Minibinder swaps against a RovC-like DNA binding domain protein

The target is a T6SS transcription factor RovC-like DNA binding domain-containing protein from Sphingomonadaceae, and the sequence used here may be just one domain of it. The site is mostly helical, a leucine-rich surface that also carries aromatic and acidic side chains.

Target sequence: MMSGKHFEDRAPDPPQLTVYDEEHLADYLRLLDADDDGTDWRDIAVRIFGIDPAAEPERAQEMHASHLARARWMTEVGYAWLLGPLATKQR

Starting minibinder, 92 residues: GERRRRAERFLRRMEERLDEALDERSKDFSAETVELIRDYFRFFFRIVRHLGIDDVDEIRDMLERLLERVARRLGDDDFDPEEFLRFLRSVQ

Folding the sequences together gives this model.
């Protein structure tokens, strides 16, 4: 049995960092890189999520859109949780 | 500008040094541990670039906090964030 990452059909959307986020940092990077390159969502669905976009188009679109949105949130907001309290309190 | 180019050179050197450090310590860490460390650092480098942080001293401070989080996540008595940070600090 292959022990690997499990993708939810929809990425989490709470205002704080989750364990799911920390387990998927590499996948978020791949999504951001693919988005920067203009990669077709159908190729992303196959390569990253391992699902067939022809068989499950709505699932593939939701999985891509939600995880990409979460990846963007991570770079703008969520990263602060990774760094803990900001460096303004040095002593 | 000049500060931005210095920060980008610093980040590229840090990426190279991270790869070297992980290669040198790959016998001491499990493959899962190596990948965990790699994931945190690669995401960190993406964040610094996205935010446009161009103060190398600030980047170092942020990196120290990242290492503290990695150390807590690992829970490994053999992981010494200060030794690892010292290795990365050699980058100028």
């Amino acid at each position: 049995m292959m022990s690997g990452k499990h993708f939810e059909d929809r990425a989490p959307d709470p205002p704080q960092l989750t364990v799911y986020d920390e387990e998927h940092l590499a996948d978020y990077l791949r999504l951001l890189d693919a988005d920067d390159d203009g990669t077709d969502w159908r190729d992303i669905a196959v390569r990253i999520f391992g699902i067939d976009p022809a068989a499950e188009p709505e699932r593939a679109q939701e999985m891509h859109a939600s995880h990409l949105a979460r990846a963007r949130w991570m770079t703008e907001v969520g990263y602060a949780w990774l760094l803990g309290p900001l460096a303004t309190k040095q002593r | 500008g000049e500060r931005r180019r210095r920060a980008e050179r610093f980040l590229r050197r840090m990426e190279e040094r991270l790869d070297e450090a992980l290669d040198e310590r790959s016998k001491d860490f499990s493959a899962e541990t190596v990948e965990l460390i790699r994931d945190y650092f690669r995401f960190f480098f993406r964040i610094v670039r996205h935010l446009g942080i161009d103060d190398v001293d600030e980047i170092r401070d942020m990196l120290e906090r990242l290492l503290e989080r990695v150390a807590r996540r690992l829970g490994d008595d053999d992981f010494d964030p200060e030794e690892f940070l010292r290795f990365l600090r050699s980058v100028q």

The binder faces the site with its second and third helices. All structures are computed, and the effect of each swap is inferred from those predictions, with nothing measured. Each mutant is made from, and compared with, the parent sequence, meaning the best design up to that point.

1. R46I+R73Y replaces two binder arginines. In the starting design, R46 on helix 2 lies against target L29 and L32 and forms salt bridges with target D33 and D36, while R73 on helix 3 pairs with target E22. Where R46I+R73Y is made, the binder's predicted affinity falls steeply. The mutant cannot be placed on the target with confidence, so its contacts are unknown. Losing positive charge opposite acidic residues is a plausible cause, though the effect cannot be divided between the swaps.

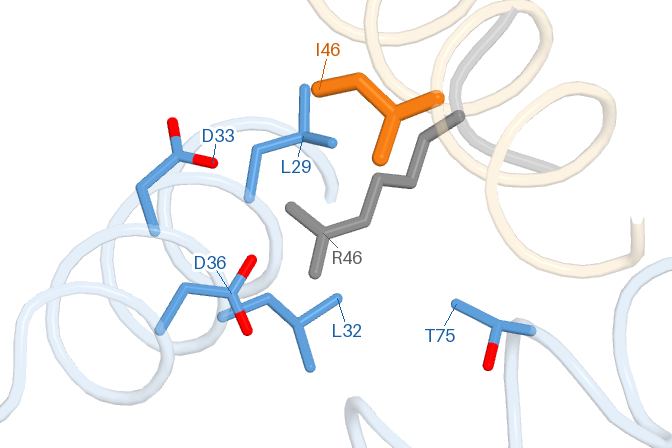
R46I with the mutant overlaid on the parent's pose, showing the old side chain in gray, the new one in orange, and target L29, L32, D33, D36 and T75 in blue. Here and below, any dashes link polar atoms that lie close in one sampled model; the text goes by what most predictions agree on, which may be fewer bonds.

2. D39M changes a helix 2 aspartate that rests against target A26. For D39M, predicted binding to the target is much lower. The methionine reaches target A26 and L29, and binder R42 gains a salt bridge with target D33, but binder F43 loses target T75 and binder R46 loses target L29. The longer side chain may be crowding in around L29 and unsettling the way its neighbors sit.

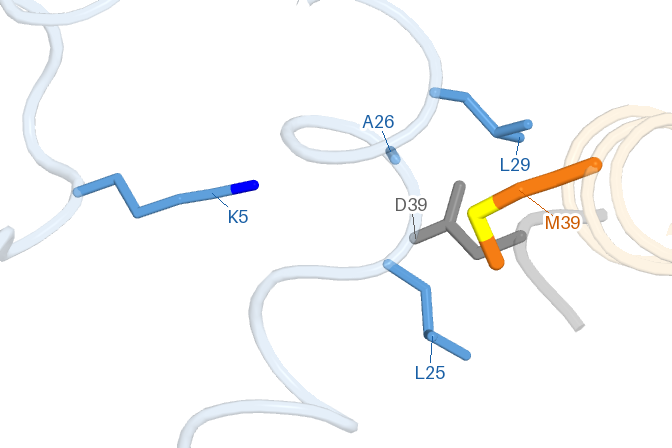
D39M with target K5, L25, A26 and L29.

3. R69K alters a helix 3 arginine that forms a salt bridge with target E22, hydrogen bonds to the backbone of target W81 and leans on target L82. Introducing R69K into the binder lowers its predicted affinity for the target. Lysine keeps the E22 and L82 contacts but not the backbone bond, and binder R46 loses touch with target L29. Charge alone seems insufficient here, probably because arginine's broad guanidinium group can serve an acid and a backbone carbonyl at once.

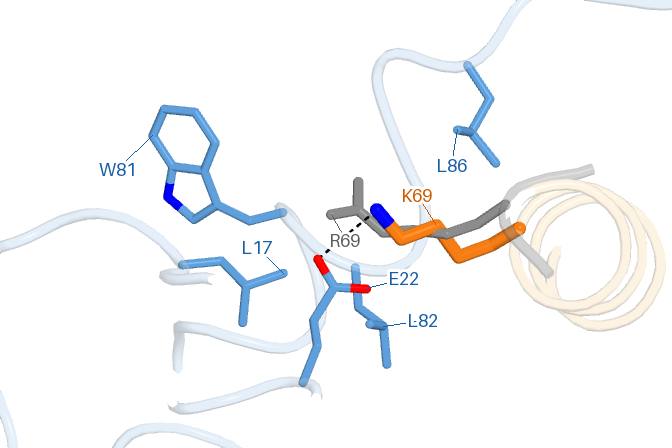
R69K with target L17, E22, W81, L82 and L86.

4. R73L puts leucine in place of the helix 3 arginine whose only target contact is its salt bridge with E22. The R73L change is predicted to hurt binding badly. Leucine finds no lasting contact with the target, and a new salt bridge between binder R42 and target D33 does not make up the difference. The likely cost is the lost charge pairing with target E22.

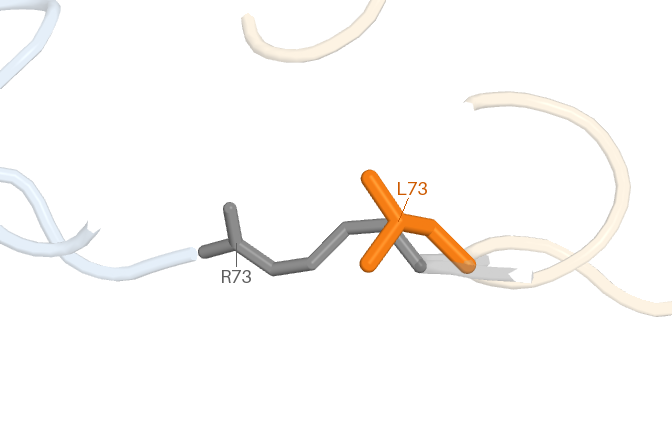
R73L with the parent binder overlaid on the mutant's pose, and no target residue near enough to draw.

5. F44M changes a helix 2 phenylalanine that makes no consistent contact with the target. The modelled complex with the binder bearing F44M is likely tighter than with the parent sequence. Methionine settles against target L82 and L83. Nearby packing shifts too, as binder I47 takes over from binder F43 at target T75, and binder L66 loses target L83. A flexible, unbranched side chain can presumably reach these leucines where the rigid ring cannot. F44M is carried forward into the parent sequence.

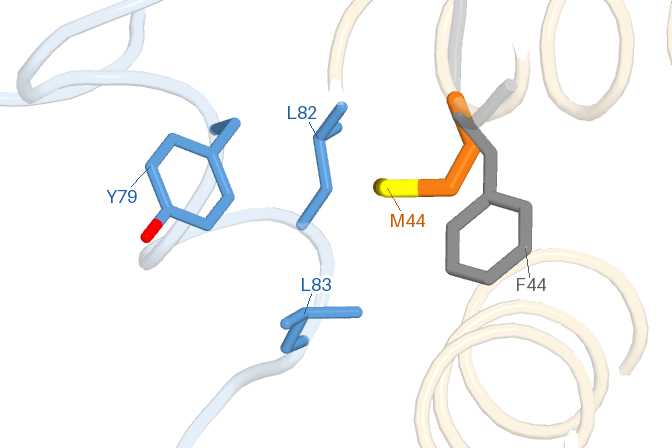
F44M with target Y79, L82 and L83.

6. F43Y+R69K adds a hydroxyl to the helix 2 ring that sits against target L25 and M74, and shortens the basic residue that engages target E22, W81 and L82. Where F43Y+R69K is made, computed affinity drops sharply. The tyrosine touches target L25, Y28, L29 and M74 and hydrogen bonds to the backbone of target A71. The lysine again lacks the bond to target W81, and binder H50 loses a hydrogen bond to target E76. R69K is unfavorable alone in mutant 3, so the tyrosine's share is uncertain, but its extra contacts do not rescue the pair.

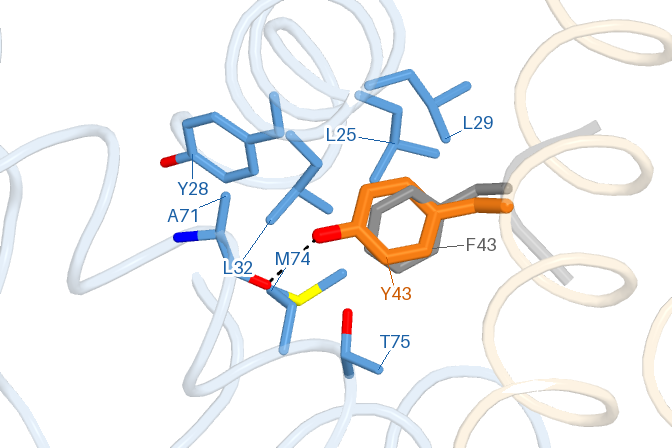
F43Y with target L25, Y28, L29, L32, A71, M74 and T75.

7. D39A+Y40V changes adjacent helix 2 residues. D39 only grazes target L25 and A26, whereas Y40 hydrogen bonds to target E22 and nestles among E22, L25 and L82. For D39A+Y40V, modelled binding is far lower. No reliable bound arrangement emerges. Y40 is the more likely source of the loss, since valine has neither its reach nor its hydroxyl, but neither swap is tested alone.

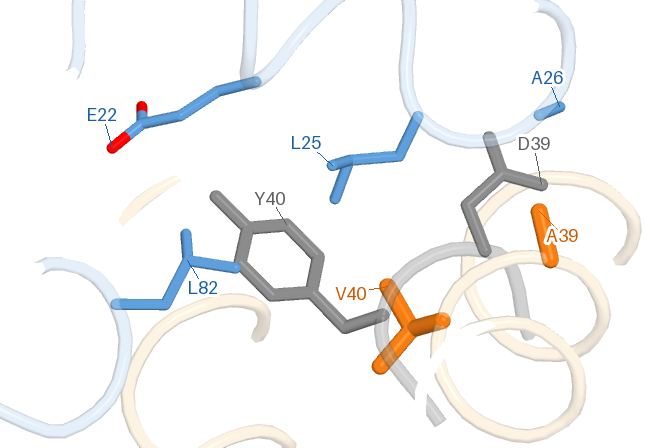
Y40V and D39A with target E22, L25, A26 and L82.

8. F43L+R73N replaces the binder ring next to target L25 and M74, along with an arginine paired with target E22. Introducing F43L+R73N greatly lowers the binder's expected affinity. Leucine contacts target L25, L29 and M74, asparagine hydrogen bonds to target E22, and binder D39 closes up on target A26. A neutral hydrogen bond may be a poor substitute for the salt bridge, which would fit mutant 4, although losing the aromatic ring could also matter.

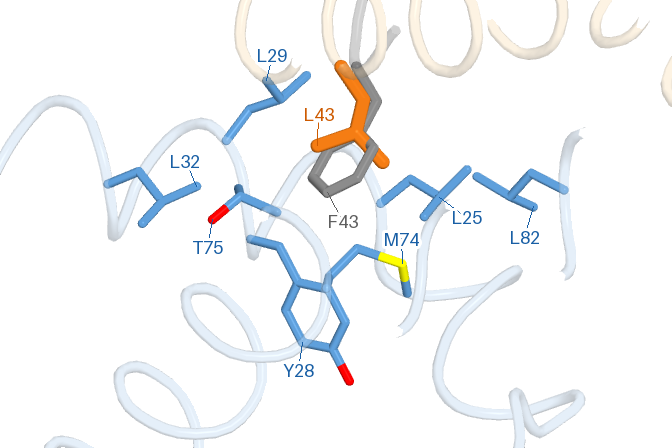
F43L with target L25, Y28, L29, L32, M74, T75 and L82.

9. V48L enlarges a helix 2 residue that has no stable contact with the target. The V48L change is about neutral for predicted binding. Leucine also stays off the target, and the only gain is some packing of binder H50 against target E76. The position apparently has room for a slightly larger aliphatic side chain. The parent sequence keeps V48.

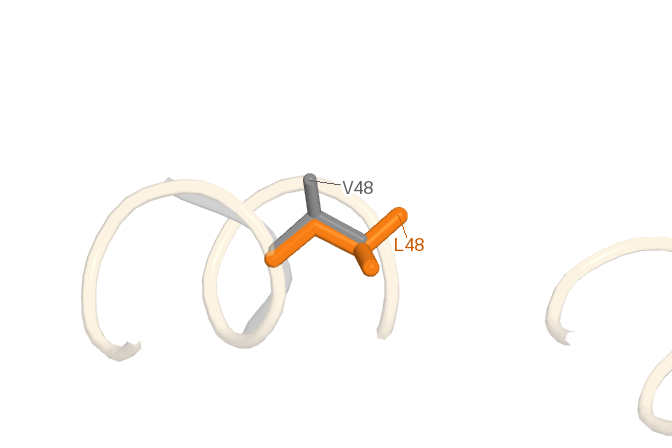
V48L, with no target residue within drawing range.

10. R73L is now made in the parent sequence containing M44, where R73 still forms its salt bridge with target E22. The modelled complex with the binder bearing R73L is likely looser than with the parent sequence. Leucine merely brushes target E22 and cannot complement its charge. The penalty is clear, though smaller than in mutant 4, which suggests that the salt bridge matters in both backgrounds.

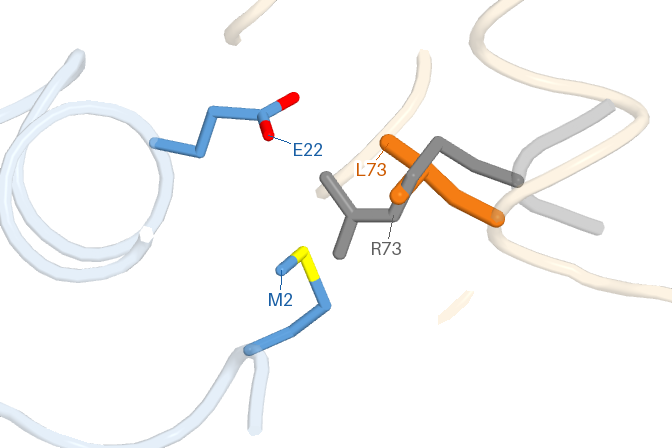
R73L with target M2 and E22.

11. R42S+L51H changes two helix 2 residues, of which R42 lightly touches target L29 and L51 lies against target Y79. Where R42S+L51H is made, the binder's predicted affinity climbs. Serine remains marginal at target L29. Histidine keeps the Y79 contact and adds a hydrogen bond to the backbone of target T75, while binder H50 gains packing against target E76. A ring that can both pack and hydrogen bond is an appealing explanation, but no mutant separates its effect from that of R42S. Both swaps join F44M in the parent sequence.

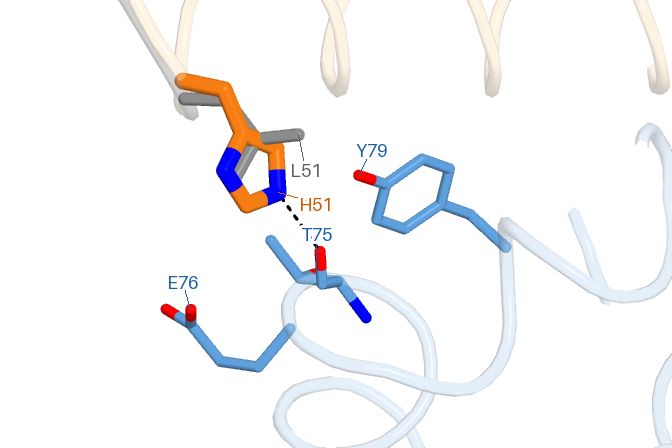
L51H with target T75, E76 and Y79.

12. D61R reverses the charge of a helix 3 residue that does not consistently touch the target. For D61R, computed binding is essentially steady. The arginine finds no target partner either, so added positive charge seems to offer little when it is not paired with one of the site's acids. The swap is not kept.

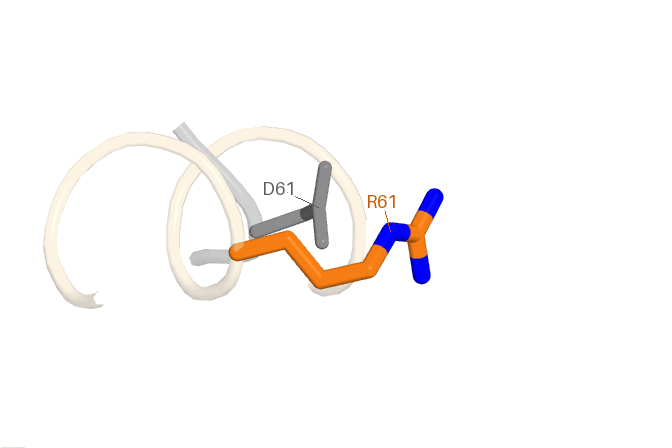
D61R, with no target residue close enough to show.

13. I47V trims a helix 2 isoleucine that contacts target T75 and Y79. Introducing I47V leaves the binder's predicted affinity about where it is. Valine holds the same contacts. Binder M44 picks up target Y79 and binder H51 picks up target E76, while binder F43 loses target L29 and L82 and binder H50 loses its hydrogen bond to target E76. These gains and losses may roughly cancel. The parent sequence retains I47.

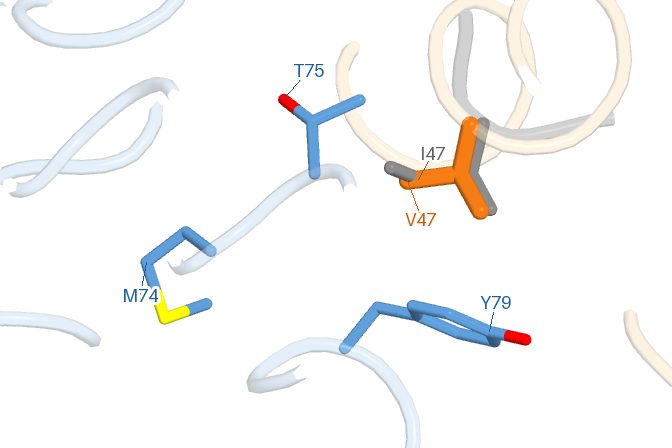
I47V with target M74, T75 and Y79.

14. F43S+M44Y changes neighboring hydrophobic residues on helix 2. In the current parent sequence, F43 fits among target L25, L29, M74 and L82, and M44 rests on target L82 and L83. The F43S+M44Y change is predicted to hurt binding severely. The mutant's placement is too uncertain to read contacts from. Serine would leave a nonpolar patch unfilled, and tyrosine returns a rigid ring to a position where methionine outperforms phenylalanine, so either or both could be responsible.

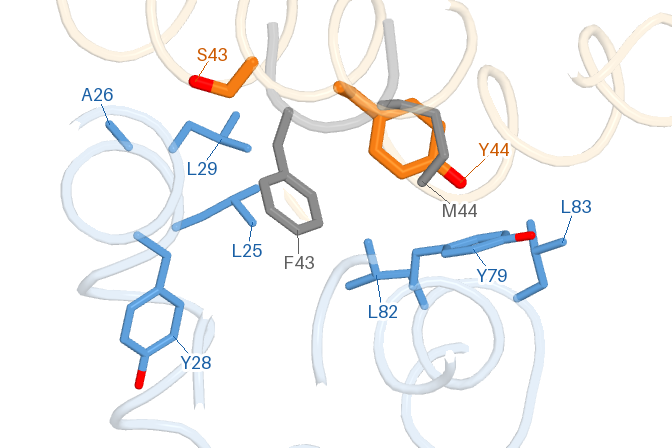
F43S and M44Y with target L25, A26, Y28, L29, Y79, L82 and L83.

15. R65A removes most of a helix 3 side chain that runs along target L83 and L86. The modelled complex with the binder bearing R65A is likely about as tight as with the parent sequence. Alanine still touches L83 but falls short of L86. This arginine forms no salt bridge with the target, which may explain why it is easier to spare than binder R69 or R73. The swap is not carried forward.

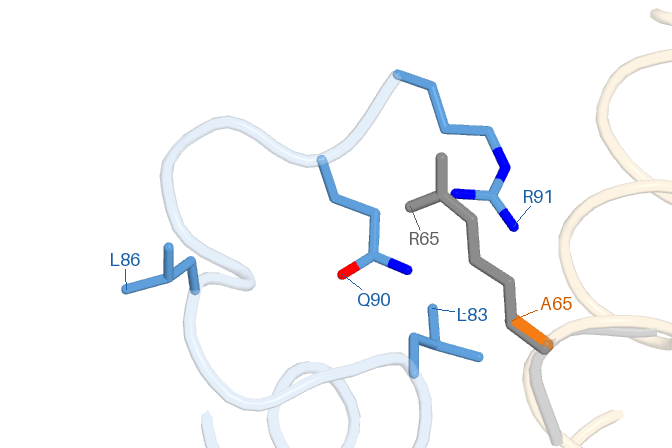
R65A with target L83, L86, Q90 and R91.

16. D61R+E64I replaces two acidic residues on helix 3, neither in regular contact with the target. Where D61R+E64I is made, expected affinity is roughly preserved. Both new side chains stay out of the interface. Binder R65 loses target L86, a contact that also looks dispensable in mutant 15. The parent sequence is unchanged.

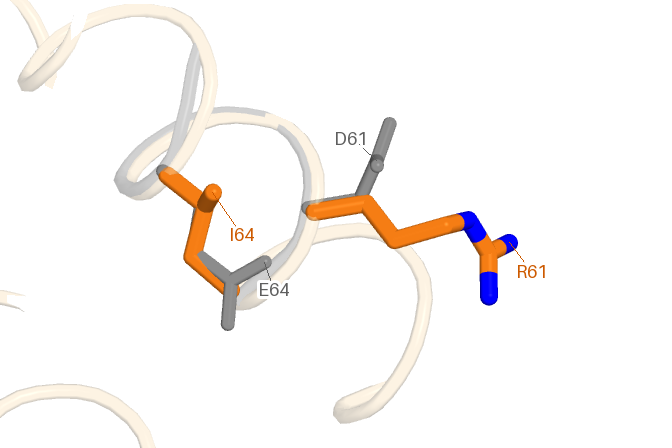
D61R and E64I, with no target residue near enough to draw.

17. E35K reverses the charge of a helix 2 glutamate with no persistent target contact. For E35K, predicted binding holds about steady. The lysine comes near the like charge of target K5, and binder R65 again loses target L86. Any repulsion appears to cost little, perhaps because both lysines are flexible and can turn toward solvent. The swap is not kept.

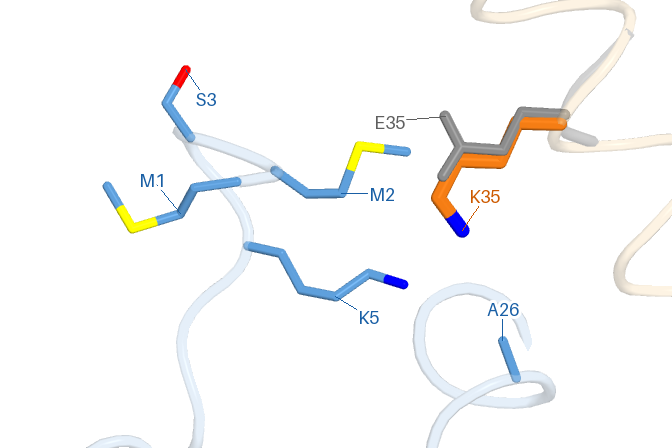
E35K with target M1, M2, S3, K5 and A26.

The best design overall is mutant 11, which carries R42S+F44M+L51H relative to the start. It is predicted to bind far better than the starting design, and its interface is modelled with confidence.

Final sequence: GERRRRAERFLRRMEERLDEALDERSKDFSAETVELIRDYFSFMFRIVRHHGIDDVDEIRDMLERLLERVARRLGDDDFDPEEFLRFLRSVQ

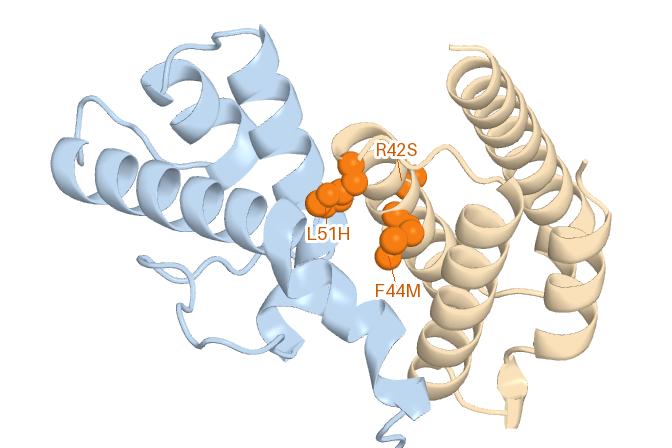
The whole final complex, with the target in pale blue, the binder in pale orange, and the side chains that differ from the start as orange spheres.

The predictions favor a binder that covers the target's leucine-rich surface with well-fitted nonpolar side chains and meets its acids with arginines. On helix 2, that means aromatic Y40 and F43 against target L25 and L82, with Y40 also hydrogen bonding to target E22, and flexible methionine at 44 against target L82 and L83. Isoleucine or valine serves at 47, beside target T75 and Y79. Binder H50 and H51 hydrogen bond to target E76 and the T75 backbone respectively, though the evidence for H51 comes only together with S42.

The favored charged contacts are binder R69 and R73 at target E22, with R69 also reaching the target W81 backbone. Binder R46, opposite target D33 and D36, looks worth keeping, although it is never changed alone. The predictions disfavor lysine at 69, uncharged residues at 73, methionine at 39, and every tested pair of swaps that replaces Y40 or F43. The swaps tried at binder positions 35, 48, 61, 64 and 65 make little predicted difference.